The target was a winged helix-turn-helix transcriptional regulator from Alicyclobacillus.

Target sequence: MMAAKQTALSERQLDVLNCIKEHVQANGYPPTTREIGEILNMKSTSTVHQHLGRLRDKGYVDWIDGAPRTLRIVK

Starting antibody Fv, with heavy (HC) and light (LC) chains each numbered sequentially: VH: EVKLEESGGGLVQPGGSMKLSCAASGFDFEDYVMDWVRQSPEKGLEWVAEIKSEEGGYATNYAESVKGRFTISRDDSRSVVYLQMNNLKPEDTGIYYCTGIQFYYWGQGTTLTVSS VL: DIVLTQSPASLAVSLGQRATISCRASESVTHGKLILLNWFQQKAGQPPKFLIYAASKLRSGVPARFSGSGSGTDFSLIIHPVEEDDTAVYFCQQLLRLPLTFGGGTKLEIK

Predicted complex (target, then binder):
């Protein structure tokens, strides 16, 4: 019998989640992937997308594929 | 301060053409999907078209009623979105709004009248 | 297309009372936990003004007397207490699927 694997948010995933929360609180709408990258000094929107994907898998955010303006914090 | 300002509306005969412009300022225009939404007494608010950012490949989508007649485009260096409208019909009459930042900001609108 | 049906078409409410505006969608506009319904206010001669996203979340700067609720197909906008400045037409909008669609609007008048 194998133990269930548990995962937690990495420091960078938590940074992305907090960036979204803070941007929504300040402006009323989520940041773009470019804005997240600029705020967190990430050189690639691909890296931002990877973190968003992991946050989605863990149920913190969601969106409709191909519709980036549907991004929301859901947890 | 975010501003969106439409221009180019007016009176045109059925079958005619018109090009609308929307000048944007106060935000990173190139990062956002931009939309045109029109309003008439008969149909209310009606989504017309969207154009995605460079990250979204500048992909476009249209309401069925305007497909093949209208073309949305953008010039990120000038922060302008356009709507080229061809083969205009009386039912295209209305106020045309440019909207962005996930519909949080709207221009004042420009009026198109299609009439004989 | 997802049709949004608002009711009533118009209502008159006394100053300080409660206004309730309904928006019913022909299909669910909720996908899992994602609720893709917005509310807008439009005063005469002005463009729509964004009020509420995700059915219930107020845009920064919108007064707390505005609230929204609902999920799936049934949504409500509540204004309490109603103030003179609230005279406007109110629209719901769905963002789940293209074409994006709006409700027909509800005109609110203050008695």
């Amino acid at each position: 019998m194998m133990a269930a694997k548990q995962t937690a948010l990495s420091e960078r995933q938590l940074d992305v989640l907090n960036c979204i929360k803070e941007h929504v609180q300040a402006n009323g709408y989520p940041p773009t992937t470019r804005e997240i990258g600029e705020i967190l000094n990430m050189k690639s929107t691909s890296t931002v997308h990877q973190h968003l994907g992991r946050l989605r898998d863990k149920g913190y955010v969601d969106w409709i594929d191909g519709a980036p303006r549907t991004l929301r914090i859901v947890k | 301060e975010v501003k969106l300002e439409e221009s180019g509306g007016g009176l045109v005969q059925p079958g005619g053409s018109m090009k609308l412009s929307c000048a944007a300022s106060g935000f990173d225009f190139e990062d956002y999907v931009m939309d045109w939404v029109r309003q008439s007494p008969e149909k209310g608010l009606e989504w017309v078209a969207e154009i995605k950012s460079e990250e979204g490949g500048y992909a476009t989508n249209y309401a069925e009623s305007v497909k093949g007649r209208f073309t949305i485009s953008r010039d990120d260096s000038r922060s302008v979105v356009y709507l080229q409208m061809n083969n205009l019909k009386p039912e295209d009459t209305g106020i045309y709004y440019c909207t962005g930042i996930q519909f949080y900001y709207w221009g004042q609108g420009t009026t198109l009248t299609v009439s004989s | 297309d997802i049709v949004l049906t608002q009711s009533p078409a118009s209502l008159a409410v006394s100053l300080g009372q409660r206004a309730t505006i309904s928006c019913r969608a022909s299909e669910s506009v909720t996908h899992g936990k994602l609720i893709l319904l917005n509310w807008f206010q439009q005063k005469a001669g002005q463009p729509p003004k964004f009020l509420i996203y995700a059915a219930s979340k107020l845009r920064s700067g919108v007064p707390a007397r505005f609230s929204g609720s609902g999920s799936g197909t049934d949504f409500s906008l509540i204004i309490h207490p109603v103030e003179e400045d609230d005279t406007a037409v109110y629209f719901c909008q769905q963002l789940l699927r293209l074409p994006l669609t709006f409700g027909g609007g509800t005109k609110l008048e203050i008695k």

All structures and binding outcomes described here were computed, not measured.

Trial 1 made the swap LC A54R in CDR-L2, where alanine had no lasting contact with the target. The model suggested lower affinity than before, so the starting sequence remained the working design. The complex could not be modelled reliably, leaving no contacts to explain the loss.

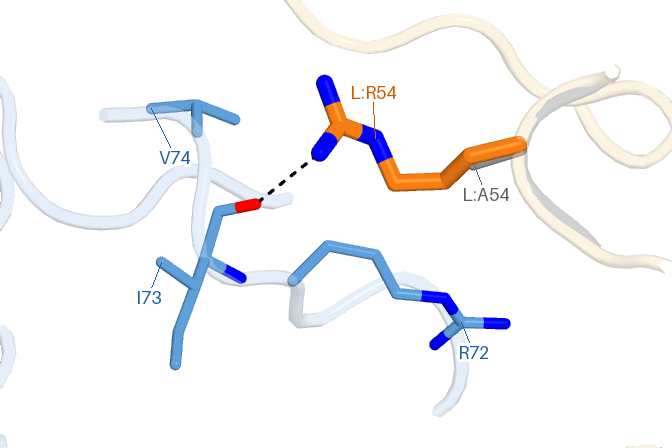
LC A54R, with the old side chain gray, the new one orange, and target Arg72, Ile73 and Val74 blue. These views use one predicted model apiece and draw its polar contacts as dashes; the text follows the consensus of the predictions, so the two can differ.

Trial 2 combined HC F29I/K52F with LC I35V/L95E. HC Lys52 had hydrogen-bonded to the backbone of target Gly66, LC Leu95 had grazed target Thr70 and Arg72, and the other two had no consistent contact. The variant was predicted to underperform the working design and was dropped. Its placement was uncertain. Phenylalanine cannot donate lysine's hydrogen bond, but any of the swaps could have been responsible.

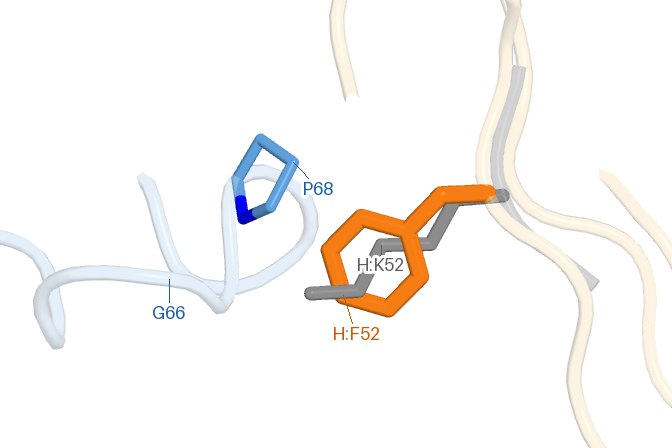
HC K52F beside target Gly66 and Pro68.

Trial 3 joined HC D28N to LC K33R/I35L/L95I. HC Asp28 had sat near the like charge of target Glu35, and LC Lys33 against target Val74, while LC Ile35 and Leu95 made little or no contact. With these swaps in, predicted affinity held, and none was kept. LC Arg33 added a hydrogen bond to the backbone of target Gly59, but LC Leu34 lost its packing on target Ile64, so gain and loss may have cancelled.

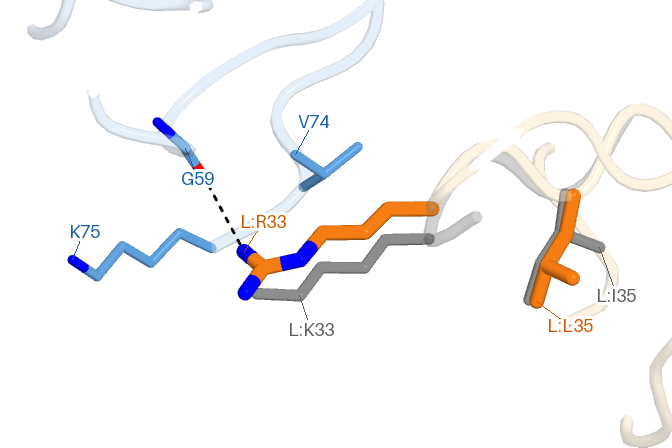
LC K33R/I35L with target Gly59, Val74 and Lys75.

Trial 4 isolated HC D28N, removing the CDR-H1 acid beside target Glu35. The model left affinity about where it was, and the working design stood. HC Asn28 hydrogen-bonded to Glu35, but trading a likely repulsion for this bond apparently counted for little alone.

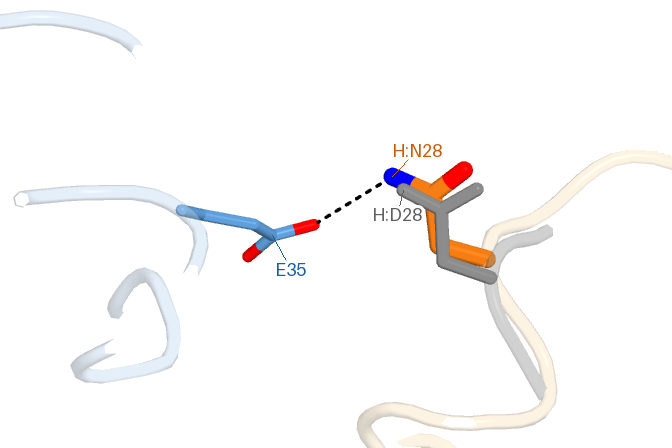
HC D28N beside target Glu35.

Trial 5 made HC Q102D in CDR-H3, where glutamine had rested against target Arg69. This binder was predicted to bind less well than the working design and was set aside. No dependable binding geometry emerged, so the cause stayed unclear, although an acid near arginine might have seemed a natural match.

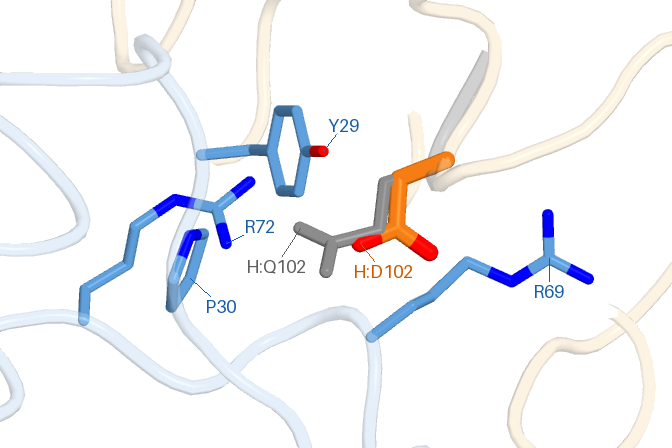
HC Q102D among target Tyr29, Pro30, Arg69 and Arg72.

Trial 6 combined HC G56Y with LC G32R/K33R. Neither glycine had steadily touched the target, and LC Lys33 had lain against target Val74. Once these went in, predicted affinity rose, and the variant became the working design. HC Tyr56 in CDR-H2 packed against target His49 and Pro68. In CDR-L1, LC Arg32 formed a salt bridge with target Asp62 despite nearby target Arg56, and LC Arg33 kept the Val74 contact. Side chains at the two glycine sites probably enlarged the interface, though neither was tested alone.

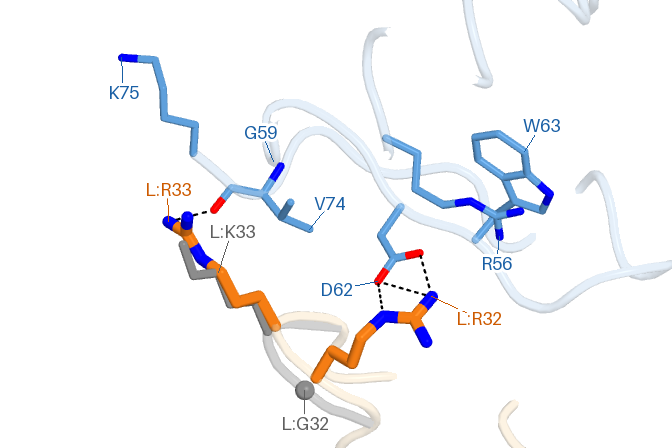
LC G32R/K33R with target Arg56, Asp62 and Val74.

Trial 7 introduced HC D28W/V33Y and LC R33W. HC Asp28 by then formed a salt bridge with target Arg34, HC Val33 brushed target Pro68 and Arg69, and LC Arg33 met target Val74. The model pointed to lower affinity, and the swaps were discarded. HC Trp28 lay against Arg34, HC Tyr33 against Pro68 and Arg69, and LC Trp33 against target Gly59, Asp62 and Val74. Added aromatic packing may have been a poor exchange for charged side chains on this polar surface.

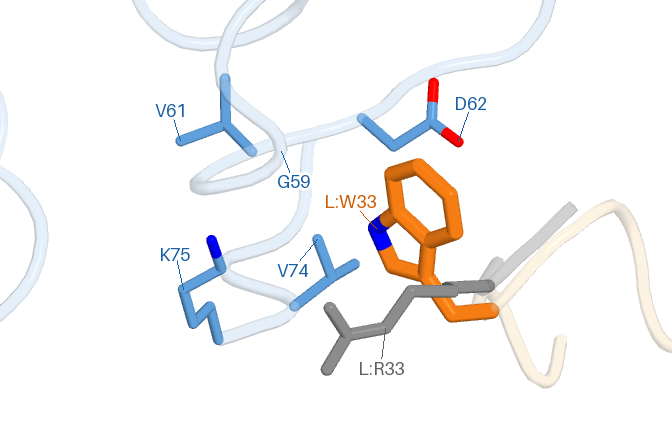
LC R33W with target Gly59, Asp62 and Val74.

Trial 8 made LC H31Y, at a histidine that leaned on target Ile64. The variant roughly matched the working design in predicted binding and was not adopted. Tyrosine covered the same isoleucine while LC Leu34 lost contact with it, suggesting that either ring could serve.

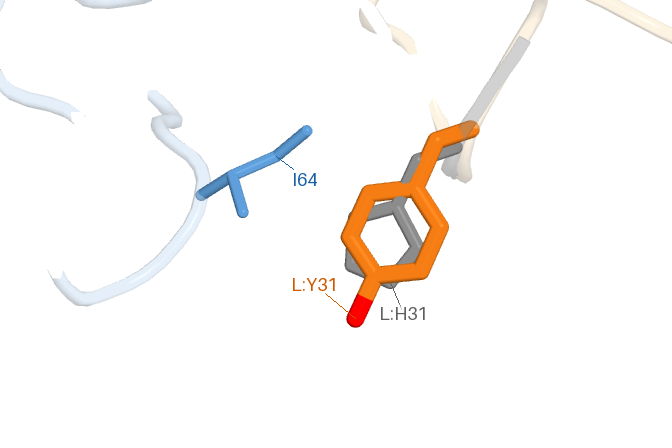
LC H31Y beside target Ile64.

Trial 9 brought together HC D28N/I101P/Y104F and LC R97K. HC Asp28 had paired with target Arg34, close to target Glu35. HC Ile101 and Tyr104 had packed against target Tyr29, with Tyr104 also touching target Gly28 and hydrogen-bonding to its backbone. LC Lys97 replaced an arginine with no steady contact. With all four in place, computed affinity rose, and they were carried forward.

HC Asn28 hydrogen-bonded to Glu35, HC Pro101 and Phe104 kept their predecessors' packing, and LC Lys97 stayed uninvolved. HC Tyr32 gained packing against Tyr29 and Glu35. Proline may have stiffened CDR-H3 helpfully, and losing the bond to Gly28 was evidently affordable, but no single swap could be credited.

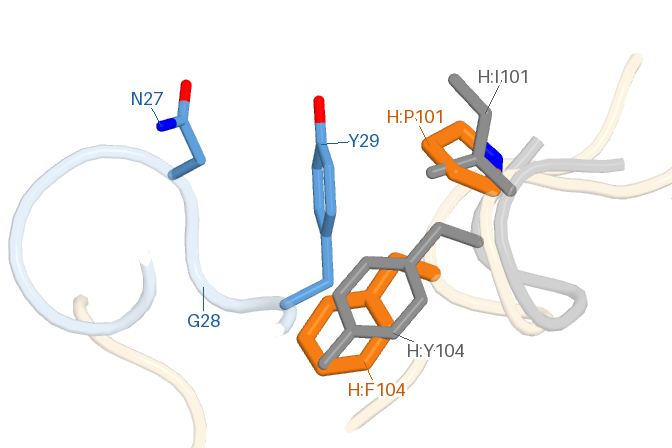
HC I101P/Y104F with target Asn27, Gly28 and Tyr29.

Trial 10 made HC Q102G, removing a side chain that touched target Arg69 and hydrogen-bonded to the backbone of target Pro30. The model suggested higher affinity than before, and the swap entered the working design. Glycine only skimmed Arg69, but HC Tyr105 now reached target Tyr29. Extra room or backbone freedom probably let the loop settle better, something the earlier aspartate would not have offered.

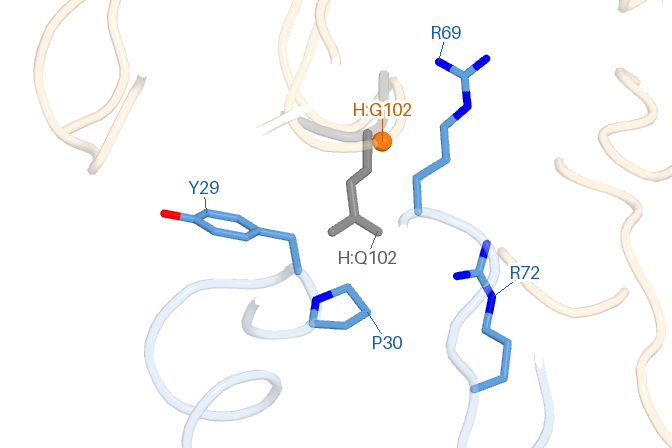
HC Q102G among target Tyr29, Pro30, Arg69 and Arg72.

Trial 11 combined HC V33L/G102Y with LC L36R. HC Val33 had contacted target Pro68, HC Gly102 had skimmed target Arg69, and LC Leu36 had packed against target Ile64 and Thr70. The binder was predicted to fall far short of the working design and was rejected. It could not be placed with confidence. Crowding at HC 102 and a charge against the hydrophobic Ile64 were both plausible causes.

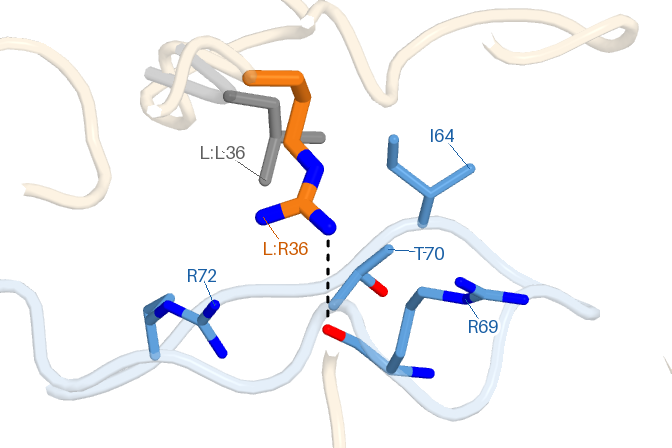
LC L36R with target Ile64, Arg69, Thr70 and Arg72.

Trial 12 made HC F27I/D35F/F104T and LC L95E. HC Asp35 had formed a salt bridge with target Arg69, and HC Phe104 had covered target Gly28 and Tyr29, whereas HC Phe27 and LC Leu95 made only glancing contacts. With this set, predicted affinity fell sharply, and nothing was retained. HC Phe35 packed against Arg69, HC Thr104 kept only Tyr29, and HC Ile27 made no steady contact. LC Glu95 formed salt bridges with target Arg69 and Arg72, but HC Glu50 and Phe103 lost their hold on Arg69. The new acid apparently could not make up for the disrupted heavy-chain contacts.

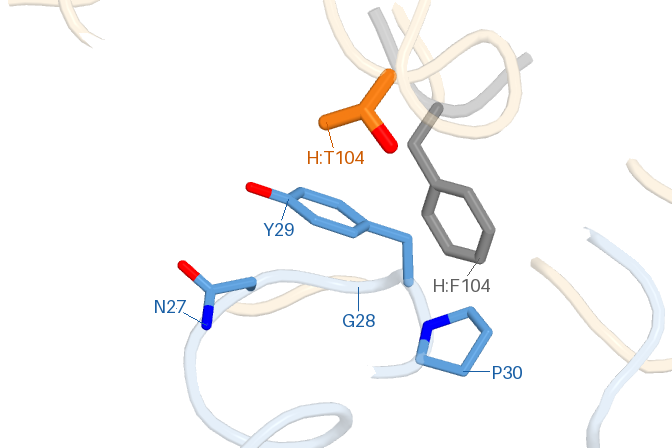
HC F104T with target Asn27, Gly28, Tyr29 and Pro30.

Trial 13 tested HC F27M/N28D/V33Q/F103T. The old residues had, respectively, grazed target Tyr29, hydrogen-bonded to target Glu35, and packed against target Pro68 and Arg69. The model put affinity far lower, and the working design was unchanged. HC Met27 still grazed Tyr29, and HC Asp28 regained both its salt bridge to target Arg34 and its proximity to Glu35. HC Gln33 and LC Leu100 met Arg69, while HC Thr103 lost contact. Removing the aromatic ring beside Arg69 was a likely cost, though it was not isolated.

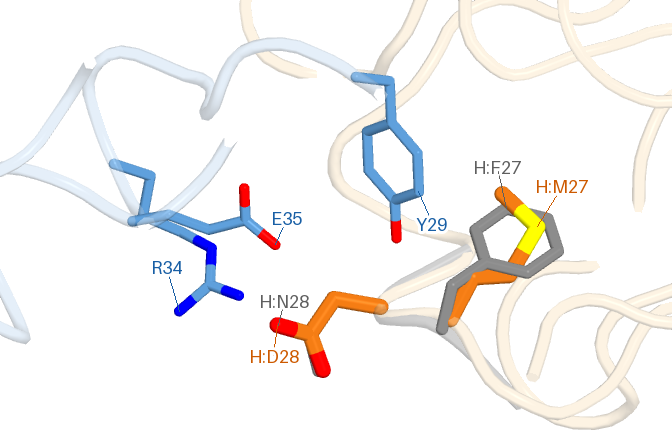
HC F27M/N28D with target Tyr29, Arg34 and Glu35.

Trial 14 paired HC N28D with LC L36S/Y53F. HC Asn28 had bonded to target Glu35, LC Leu36 had covered target Ile64 and Thr70, and framework LC Tyr53 had lain against target Arg72. In the prediction this binder trailed the working design by a wide margin, and it was dropped. LC Phe53 kept its contact, but LC Ser36 scarcely reached Ile64. HC Asp28 again faced Glu35, and HC Tyr32 lost a hydrogen bond to the backbone of target Pro30. Lost leucine packing probably contributed, and new contacts from LC Arg32 did not compensate.

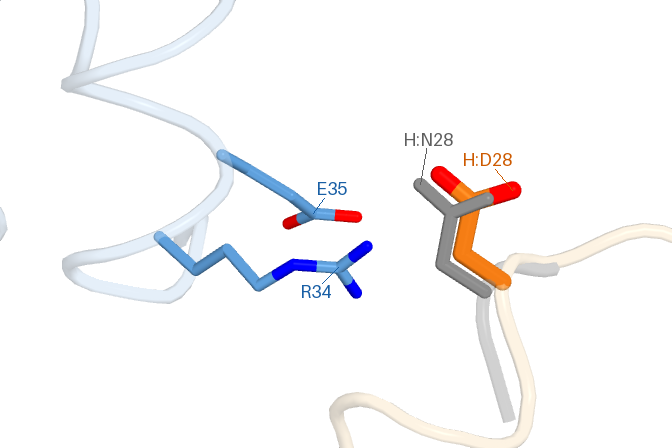
HC N28D beside target Arg34 and Glu35.

Trial 15 made HC Y56I, where tyrosine had rested on target Pro68. With isoleucine in, modelled affinity held, and tyrosine was retained. HC Ile56 packed against the same proline, although HC Glu55 lost its hydrogen bond to target Thr33. Nonpolar bulk seemed sufficient here, with or without a ring.

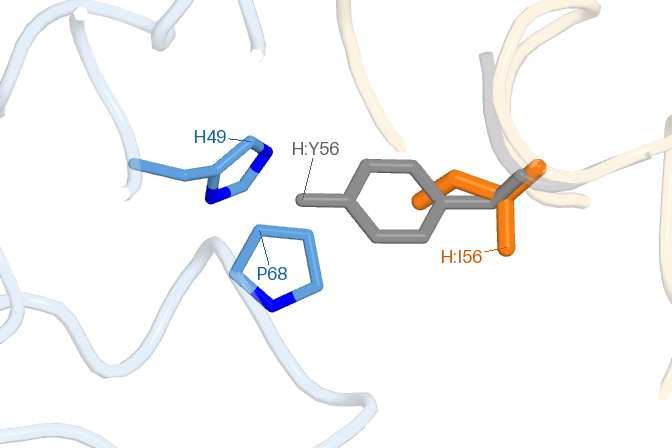
HC Y56I with target His49 and Pro68.

The best design was the one reached in trial 10, carrying HC D28N/G56Y/I101P/Q102G/Y104F and LC G32R/K33R/R97K. It was predicted to bind far better than the start, with moderate confidence in the modelled interface.

Final sequence: VH: EVKLEESGGGLVQPGGSMKLSCAASGFNFEDYVMDWVRQSPEKGLEWVAEIKSEEYGYATNYAESVKGRFTISRDDSRSVVYLQMNNLKPEDTGIYYCTGPGFFYWGQGTTLTVSS VL: DIVLTQSPASLAVSLGQRATISCRASESVTHRRLILLNWFQQKAGQPPKFLIYAASKLRSGVPARFSGSGSGTDFSLIIHPVEEDDTAVYFCQQLLKLPLTFGGGTKLEIK

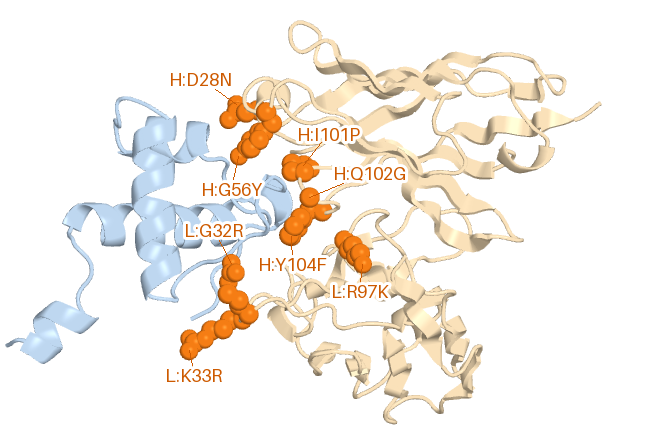
The whole final complex, with the target pale blue, the binder pale orange and the side chains that differ from the start as orange spheres.

Overall, the predictions favored surrounding target Arg69 with acids at HC 35 and 50 and an aromatic ring at HC 103. Target Tyr29 was best served by the rings of HC Tyr32, Pro101, Phe104 and Tyr105, with glycine at HC 102, the only swap that helped on its own. The patch around target Ile64 suited leucines at LC 34, 36 and 96 and a ring at LC 31. The better designs also offered nonpolar bulk at HC 56 to target Pro68, arginine at LC 32 to target Asp62 and a neutral amide at HC 28 to target Glu35, although each arrived with other swaps.

The predictions disfavored aspartate at HC 102 and arginine at LC 54. They also went against combinations that stripped target Arg69 of its heavy-chain partners, made LC 36 polar or charged, or traded charged contact residues for large aromatics. Added contacts alone were an unreliable guide to predicted affinity.